Researcher: The target is the coenzyme Q-binding protein COQ10 START domain-containing protein from Synechococcales.

Target sequence: MFSIPEQSNGLEPIEQQIERLPNATRRLAAQLRLPLEIEEVWAVLTDYDRLTSFIPNLISSRVVSREGLEVVLEQEGAQRFAGLRFTAKVTLELRERRPDGMLDFRMVSGDFRRFEGAWFVCPDPLGGVRLRYEVLIQACRGMPIGLIEQRLKEDLSMNLRAVAAEALKRTNMAAAQAEAAIY

Starting minibinder: MLKLVYDKNVEKFFKKKGIDPEEEAKIAEEKMEKSPGDFALFYDKKDNLFVFFKRKGKLYAVLAVNIADYDDDEFEEKTEKEIKKLLGIKN

This is the structural model for those sequences.
């Protein structure tokens, strides 16, 4: 159906936005279009226990419980900035809203005051899918949100690309295996 | 322990809060050992924020404030800006 762009890796540039809000709050979003089917991307996004194998700076990711389409996930990430090491642990409630192409999440406990948002995997009018991530982060009191802001932006971009790259990798491996089985 | 240096503003803060500078310096050195680098940024149980910097064999206490004295926006506009300057960070 879709072809790999003539440029390398088949990924389009990432569009990203950041909004600075009062009270130590940031709203971030990023998206890209990729030449895959929704299910190929969705399968990667919802492979929660294997996220650490491809998401950079994610120390752990573990499903604690599942009740149908509602998942409780514990995660820990780490970053370094100017010789300081920042780590954050979160417990997230997620809802898998596949018919809407939406995986929303909300922190129920962790190292922030607020951490909530969603992944979106939707058809693109030009073919393939649009993968989008939106998050609102409110830092704990005294946490220097302005010092780590640039890293938050870089992590957003890296995580988006990592999901896309993993989905492409899995799709290419499946295609290669199917070809080998024919002959 | 390295020789501790601090200016009048930090000295005034230590005296006002009844803080033993040597005890905080020990904590700063411990943090610098665990996460090797030239500075430590940490809090005590009373919401005091400290920034120490190691340079040329001396330990400098370069910032001491109580975060309860600031709302979130004041902290970001004033204290974080000061920390960025002390660490040599732009933006």
């Amino acid at each position: 159906m879709f072809s790999i762009p003539e440029q390398s890796n088949g990924l389009e540039p990432i569009e990203q936005q950041i909004e600075r809000l009062p009270n130590a709050t940031r709203r971030l979003a990023a998206q890209l279009r990729l030449p895959l089917e929704i299910e190929e991307v969705w399968a990667v996004l919802t492979d929660y226990d294997r996220l650490t194998s491809f998401i950079p700076n994610l120390i752990s990711s573990r499903v604690v419980s599942r009740e149908g389409l509602e998942v409780v996930l514990e995660q820990e990430g780490a970053q370094r900035f100017a010789g300081l090491r920042f780590t954050a642990k979160v417990t997230l409630e997620l809802r898998e809203r596949r018919p809407d192409g939406m995986l929303d999440f909300r922190m129920v406990s962790g190292d922030f005051r607020r951490f909530e948002g969603a992944w979106f995997v939707c058809p693109d009018p030009l073919g393939g899918v649009r993968l989008r991530y939106e998050v609102l982060i409110q830092a704990c009191r005294g946490m220097p949100i302005g010092l780590i802001e640039q890293r938050l932006k870089e992590d957003l971009s890296m995580n988006l690309r990592a999901v896309a790259a993993e989905a492409l990798k899995r799709t290419n491996m499946a295609a290669a295996q199917a070809e080998a089985a024919i002959y | 322990m390295l020789k501790l240096v601090y200016d009048k503003n930090v000295e005034k803060f230590f005296k006002k809060k009844g803080i033993d500078p040597e005890e905080e310096a020990k904590i700063a050195e411990e943090k610098m050992e665990k996460s090797p680098g030239d500075f430590a940024l940490f809090y005590d149980k009373k919401d005091n924020l400290f920034v120490f910097f190691k340079r040329k064999g001396k330990l400098y206490a370069v910032l001491a404030v109580n975060i309860a004295d600031y709302d979130d926006d004041e902290f970001e506009e004033k204290t974080e800006k000061e920390i960025k300057k002390l660490l040599g960070i732009k933006n």

Modeller: Every structure and outcome here comes from computer prediction, and none is measured in a lab.

Researcher: The first trial is E80D. The binder's E80, in helix 3, rests against target P144 and hydrogen-bonds to the backbone of I145 and G146. What does shortening it do?

Modeller: The ranking hardly moves, so the starting design remains the template, the best so far. D80 lies against target G146 and L147 without those hydrogen bonds. New contacts from binder D38 to target L84 and R85 may compensate.

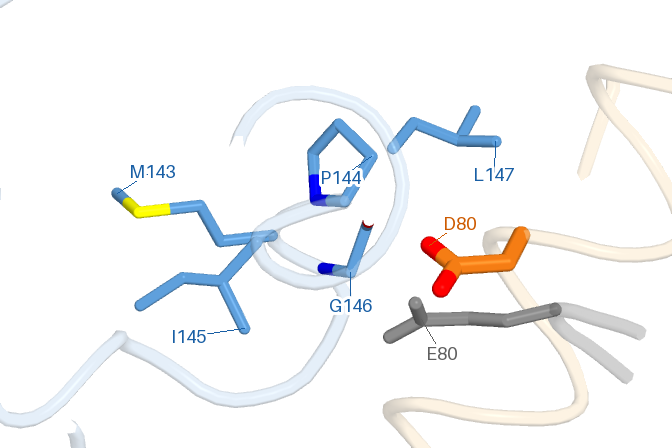
E80D beside target M143 to L147, with the old side chain gray, the new one orange and target residues blue. Throughout, dashed lines are the polar contacts of just the one model drawn; the description keeps to bonds found in a majority of the models.

Researcher: What about Y43E with A68T? Y43, in strand 1, touches target G142 and hydrogen-bonds to its backbone, while the loop residue A68 grazes target R141.

Modeller: The pair ranks level with the template and is not kept. E43 only brushes target R141, T68 makes no lasting contact, and binder I67 loses its backbone hydrogen bond to R141. The contacts don't explain why these losses are tolerated.

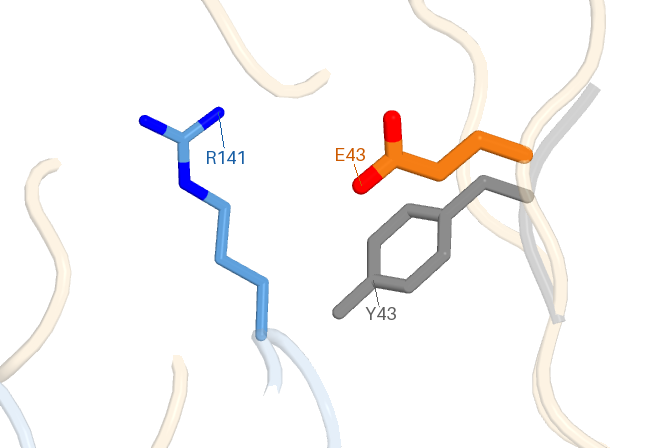
Y43E near target R141, with the old binder overlaid on the new pose.

Researcher: And Y70E with E76K? The loop backbone at Y70 hydrogen-bonds to target R141, and E76 in helix 3 forms a salt bridge with target R26.

Modeller: This ranks far worse and is dropped. The binder cannot be placed reliably, so its contacts are unknown. Lysine facing a positive arginine is a plausible cause, though Y70E could contribute.

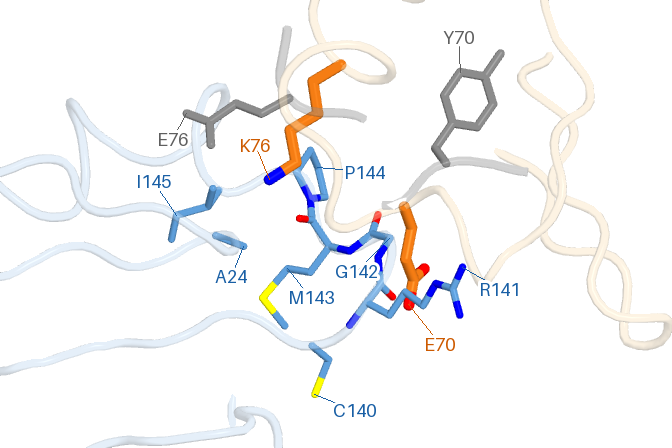
E76K and Y70E overlaid on the earlier pose, near target A24 and C140 to I145.

Researcher: Suppose we combine F75Y and E76F. F75, also in helix 3, sits against target G142, and E76 has that salt bridge.

Modeller: The variant comes out far behind in the prediction, so the template stays. No dependable binding arrangement emerges. Both replacements of E76 remove its negative charge, which suggests the charge matters, but neither is tested alone.

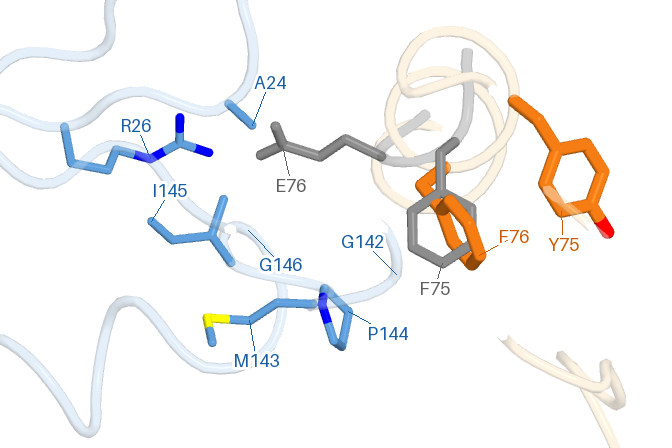
E76F and F75Y with target A24, R26 and G142 to G146.

Researcher: How do P36G and F75I fare? P36 is in a loop with no stable target contact, and F75 touches target G142.

Modeller: They rank far better and give the new template. The G36 backbone hydrogen-bonds to target R85, and that of binder S35 to target T87. Binder I75 and D72 both lean on target R141. Glycine may free the loop to meet the target's strand, while isoleucine may fit beside R141 better than a ring. This trial cannot divide the credit.

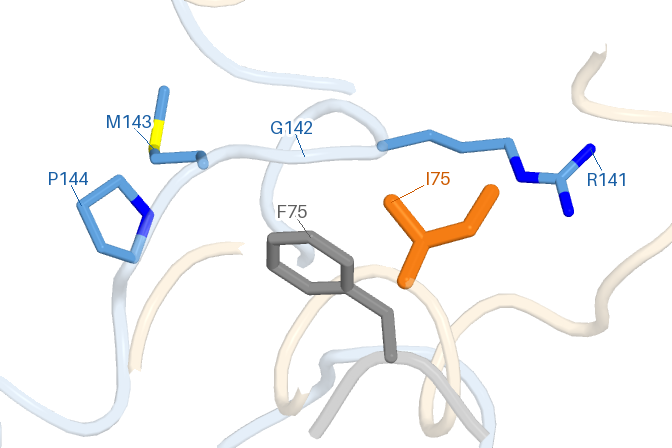
F75I with target R141 to P144.

Researcher: Next is T79Y in helix 3. The threonine touches target G142 and hydrogen-bonds to its backbone.

Modeller: That is expected to reduce affinity, and T79 stays. Y79 finds no steady partner, and hydrogen bonds from binder S35, D73 and E76 disappear. The ring is probably too large for a spot so near the target's backbone.

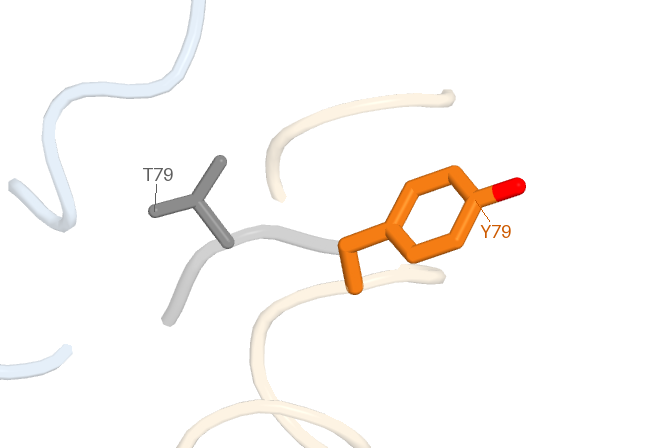
T79Y, with the old binder superimposed on the new pose.

Researcher: What does Y43E do alone? In this template, Y43 hydrogen-bonds to the backbone of target R141.

Modeller: It is computed to be favorable and joins the template. E43 scarcely reaches target R141, which loses hydrogen bonds to binder I67 and Y70 and packing with D72, so the contacts offer no clear explanation. Charge attraction to R141 may help. The earlier tie could reflect A68T or the different template.

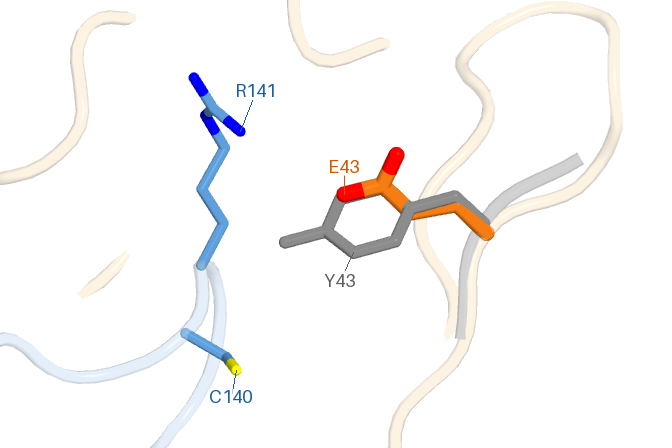
Y43E beside target C140 and R141.

Researcher: Consider L49A with K84W. L49 in strand 2 contacts target R141, and K84 in helix 3 lies against target L147.

Modeller: The pair ranks worse and is set aside. W84 reaches target F81 as well as L147, but A49 loses touch with the target. Binder I89 also leaves F81, and S35 loses its hydrogen bond. The losses may outweigh the added packing, with either mutation potentially responsible.

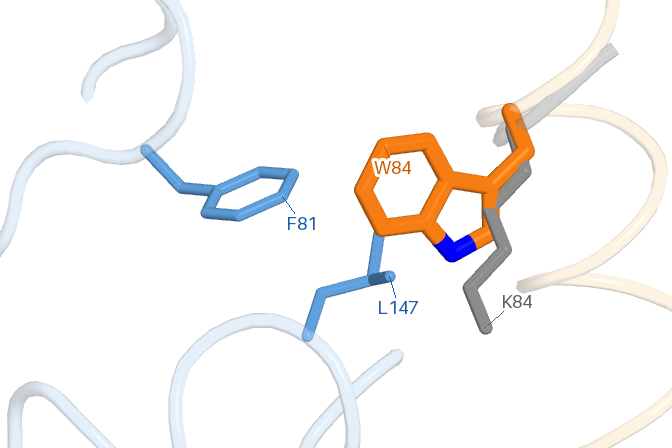
K84W with target F81 and L147.

Researcher: And F39I, in strand 1, where the ring currently meets target F86?

Modeller: Predicted affinity is about the same, so the template is unchanged. I39 touches target F86 and P144, while binder T79 gains contact with P144 and binder L87 with target F81. Either hydrophobic side chain seems adequate.

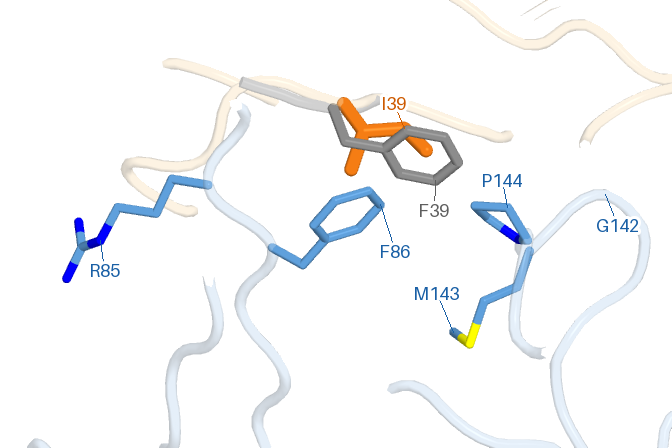
F39I among target R85, F86 and G142 to P144.

Researcher: What if F39I comes with L41N? L41, on the same strand, rests on target G142 and M143.

Modeller: This is expected to be a stronger binder, and both mutations enter the template. N41 keeps leucine's contacts and adds a hydrogen bond to the backbone of target R141, although binder E76 and E80 lose theirs to target G146. Since F39I alone is neutral, the gain points to asparagine, probably through its amide pairing with exposed backbone.

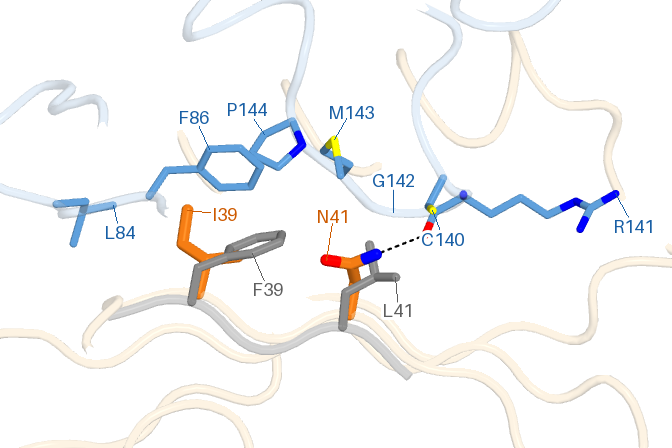
L41N and F39I with target L84, F86 and C140 to P144.

Researcher: Now take I75F with E80D. I75 touches target R141, and E80 touches target G146 and L147.

Modeller: It comes out behind in the prediction and is not kept. Both positions retain those partners, and D80 adds a hydrogen bond to the G146 backbone, but binder N41 loses target M143. E80D alone is neutral in the starting design, so the returning ring is the likelier cause.

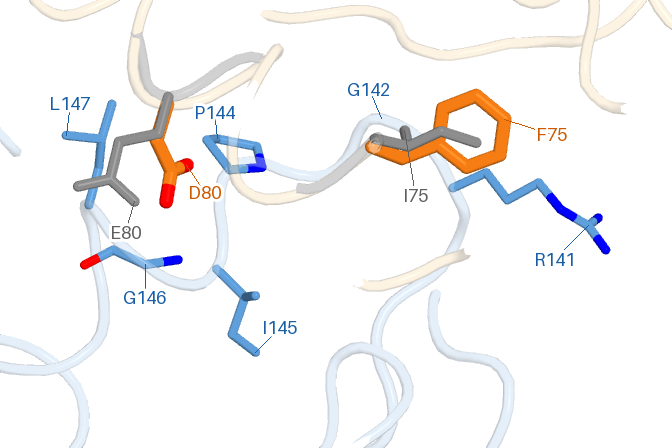
E80D and I75F with target R141, G142 and P144 to L147.

Researcher: How about G36W and E80Y? G36 has its backbone hydrogen bond to target R85, and E80 lies on target G146 and L147.

Modeller: Together they are computed to be unfavorable, so the template holds. The new residues preserve those contacts, leaving the decline unexplained. Lost loop flexibility or lost negative charge could be involved.

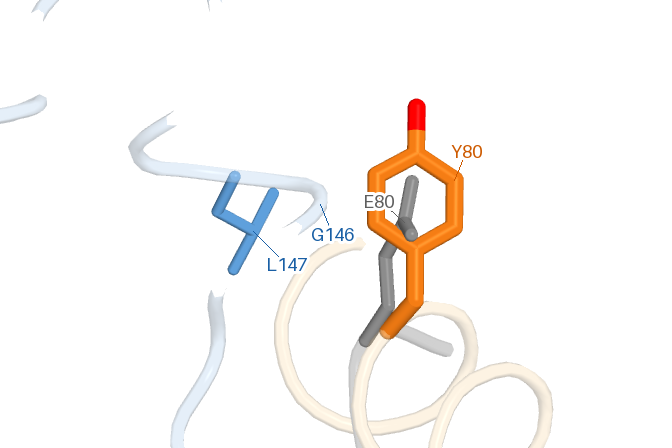
E80Y against target G146 and L147.

Researcher: And S35A with E80D? S35, in helix 2, hydrogen-bonds through its backbone to target T87, and E80 has the same partners as before.

Modeller: The prediction is essentially a tie, and neither is adopted. A35 keeps the bond, presumably because it needs no serine hydroxyl, and D80 still meets target G146 and L147.

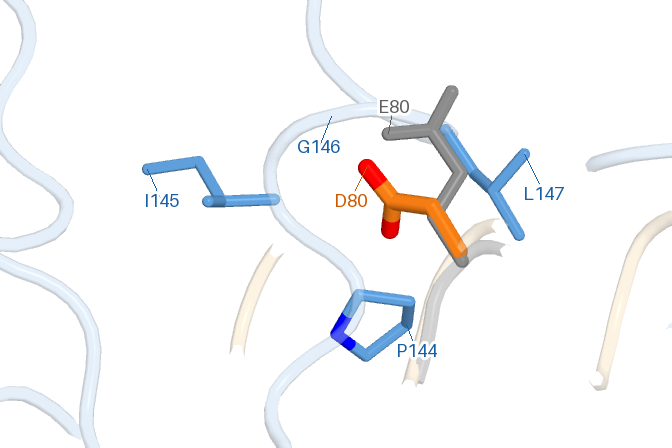
E80D alongside target P144 to L147.

Researcher: What happens with G37S and I39F? G37, in the loop, skims target R85 and T87, and I39 contacts target F86 and P144.

Modeller: They rank about equal to the template, which stays. S37 hydrogen-bonds to target T87 and F39 adds target L84, while binder N41 loses target M143. Gains and losses may cancel, and position 39 again appears to accept either residue.

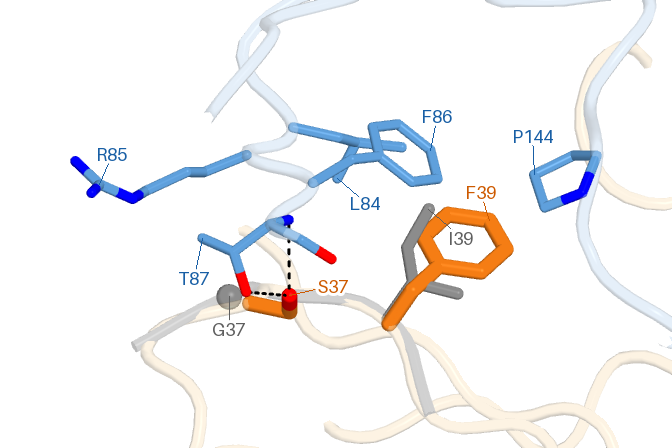
I39F and G37S with target L84 to T87 and P144.

Researcher: What of K34Q in helix 2? The lysine only just reaches target K89.

Modeller: No real change in affinity is expected, and K34 is retained. Q34 is equally marginal, probably too peripheral for its charge to matter.

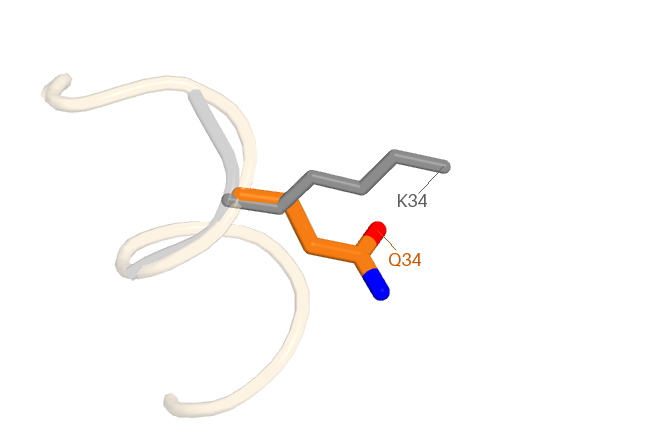
K34Q on the binder.

Researcher: And D72E with E76K? D72, in helix 3, touches target N23 and forms salt bridges with R113 and R141. E76 now pairs with target R20 and R26 and touches I145.

Modeller: This is expected to be a far weaker binder and is rejected. E72 keeps its salt bridges, whereas K76 loses those of the glutamate and puts a positive charge near target R26. Binder D73 also loses contacts with target P22 and A24. Charge reversal is the likely cause, consistent with the other trials that remove E76, though each includes a second mutation.

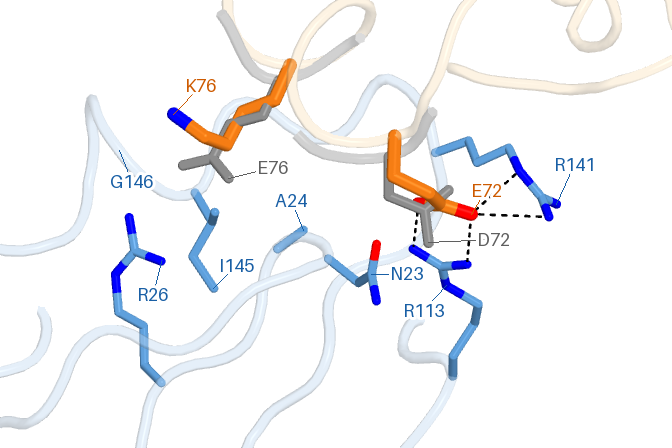
D72E and E76K with target N23, A24, R26, R113, R141, I145 and G146.

Researcher: Which design is best overall?

Modeller: The one carrying P36G, F39I, L41N, Y43E and F75I. It ranks far better than the start, and its interface is predicted with confidence.

Final sequence: MLKLVYDKNVEKFFKKKGIDPEEEAKIAEEKMEKSGGDIANFEDKKDNLFVFFKRKGKLYAVLAVNIADYDDDEIEEKTEKEIKKLLGIKN

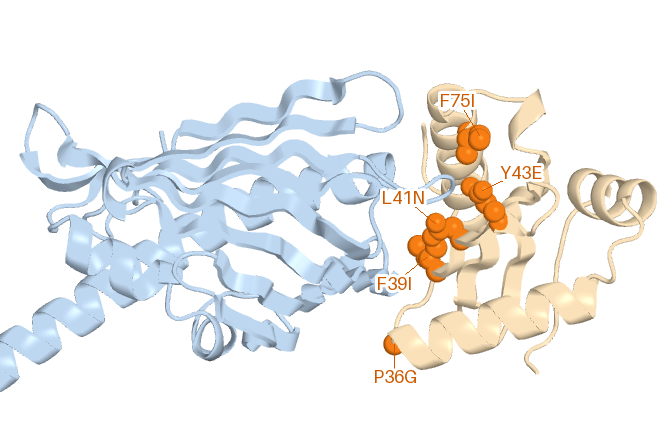
The final complex, with the target pale blue, the binder pale orange and side chains that differ from the start as orange spheres.

Researcher: So what does this target want from a binder?

Modeller: The predictions favor acidic side chains facing its arginines: binder E76 with target R20 and R26, D72 with target R113 and R141, and E43, which also forms a salt bridge with R141 in the final model.

Around the target's R141 to P144 loop, they favor modestly sized binder residues: asparagine at 41 to bond to the backbone, threonine at 79 and probably isoleucine at 75. The target's R85 to T87 strand is met by backbone hydrogen bonds from binder positions 35, 36 and 38, with glycine apparently suiting 36. The hydrophobic target residues F81, L84, F86, P144 and L147 are covered by binder F53, I83, L87, I89 and either isoleucine or phenylalanine at 39.

Above all, the predictions argue against losing the acid at 76. They also disfavor tyrosine at 79 and, less certainly, aromatic rings at 75, along with the pairs L49A with K84W and G36W with E80Y.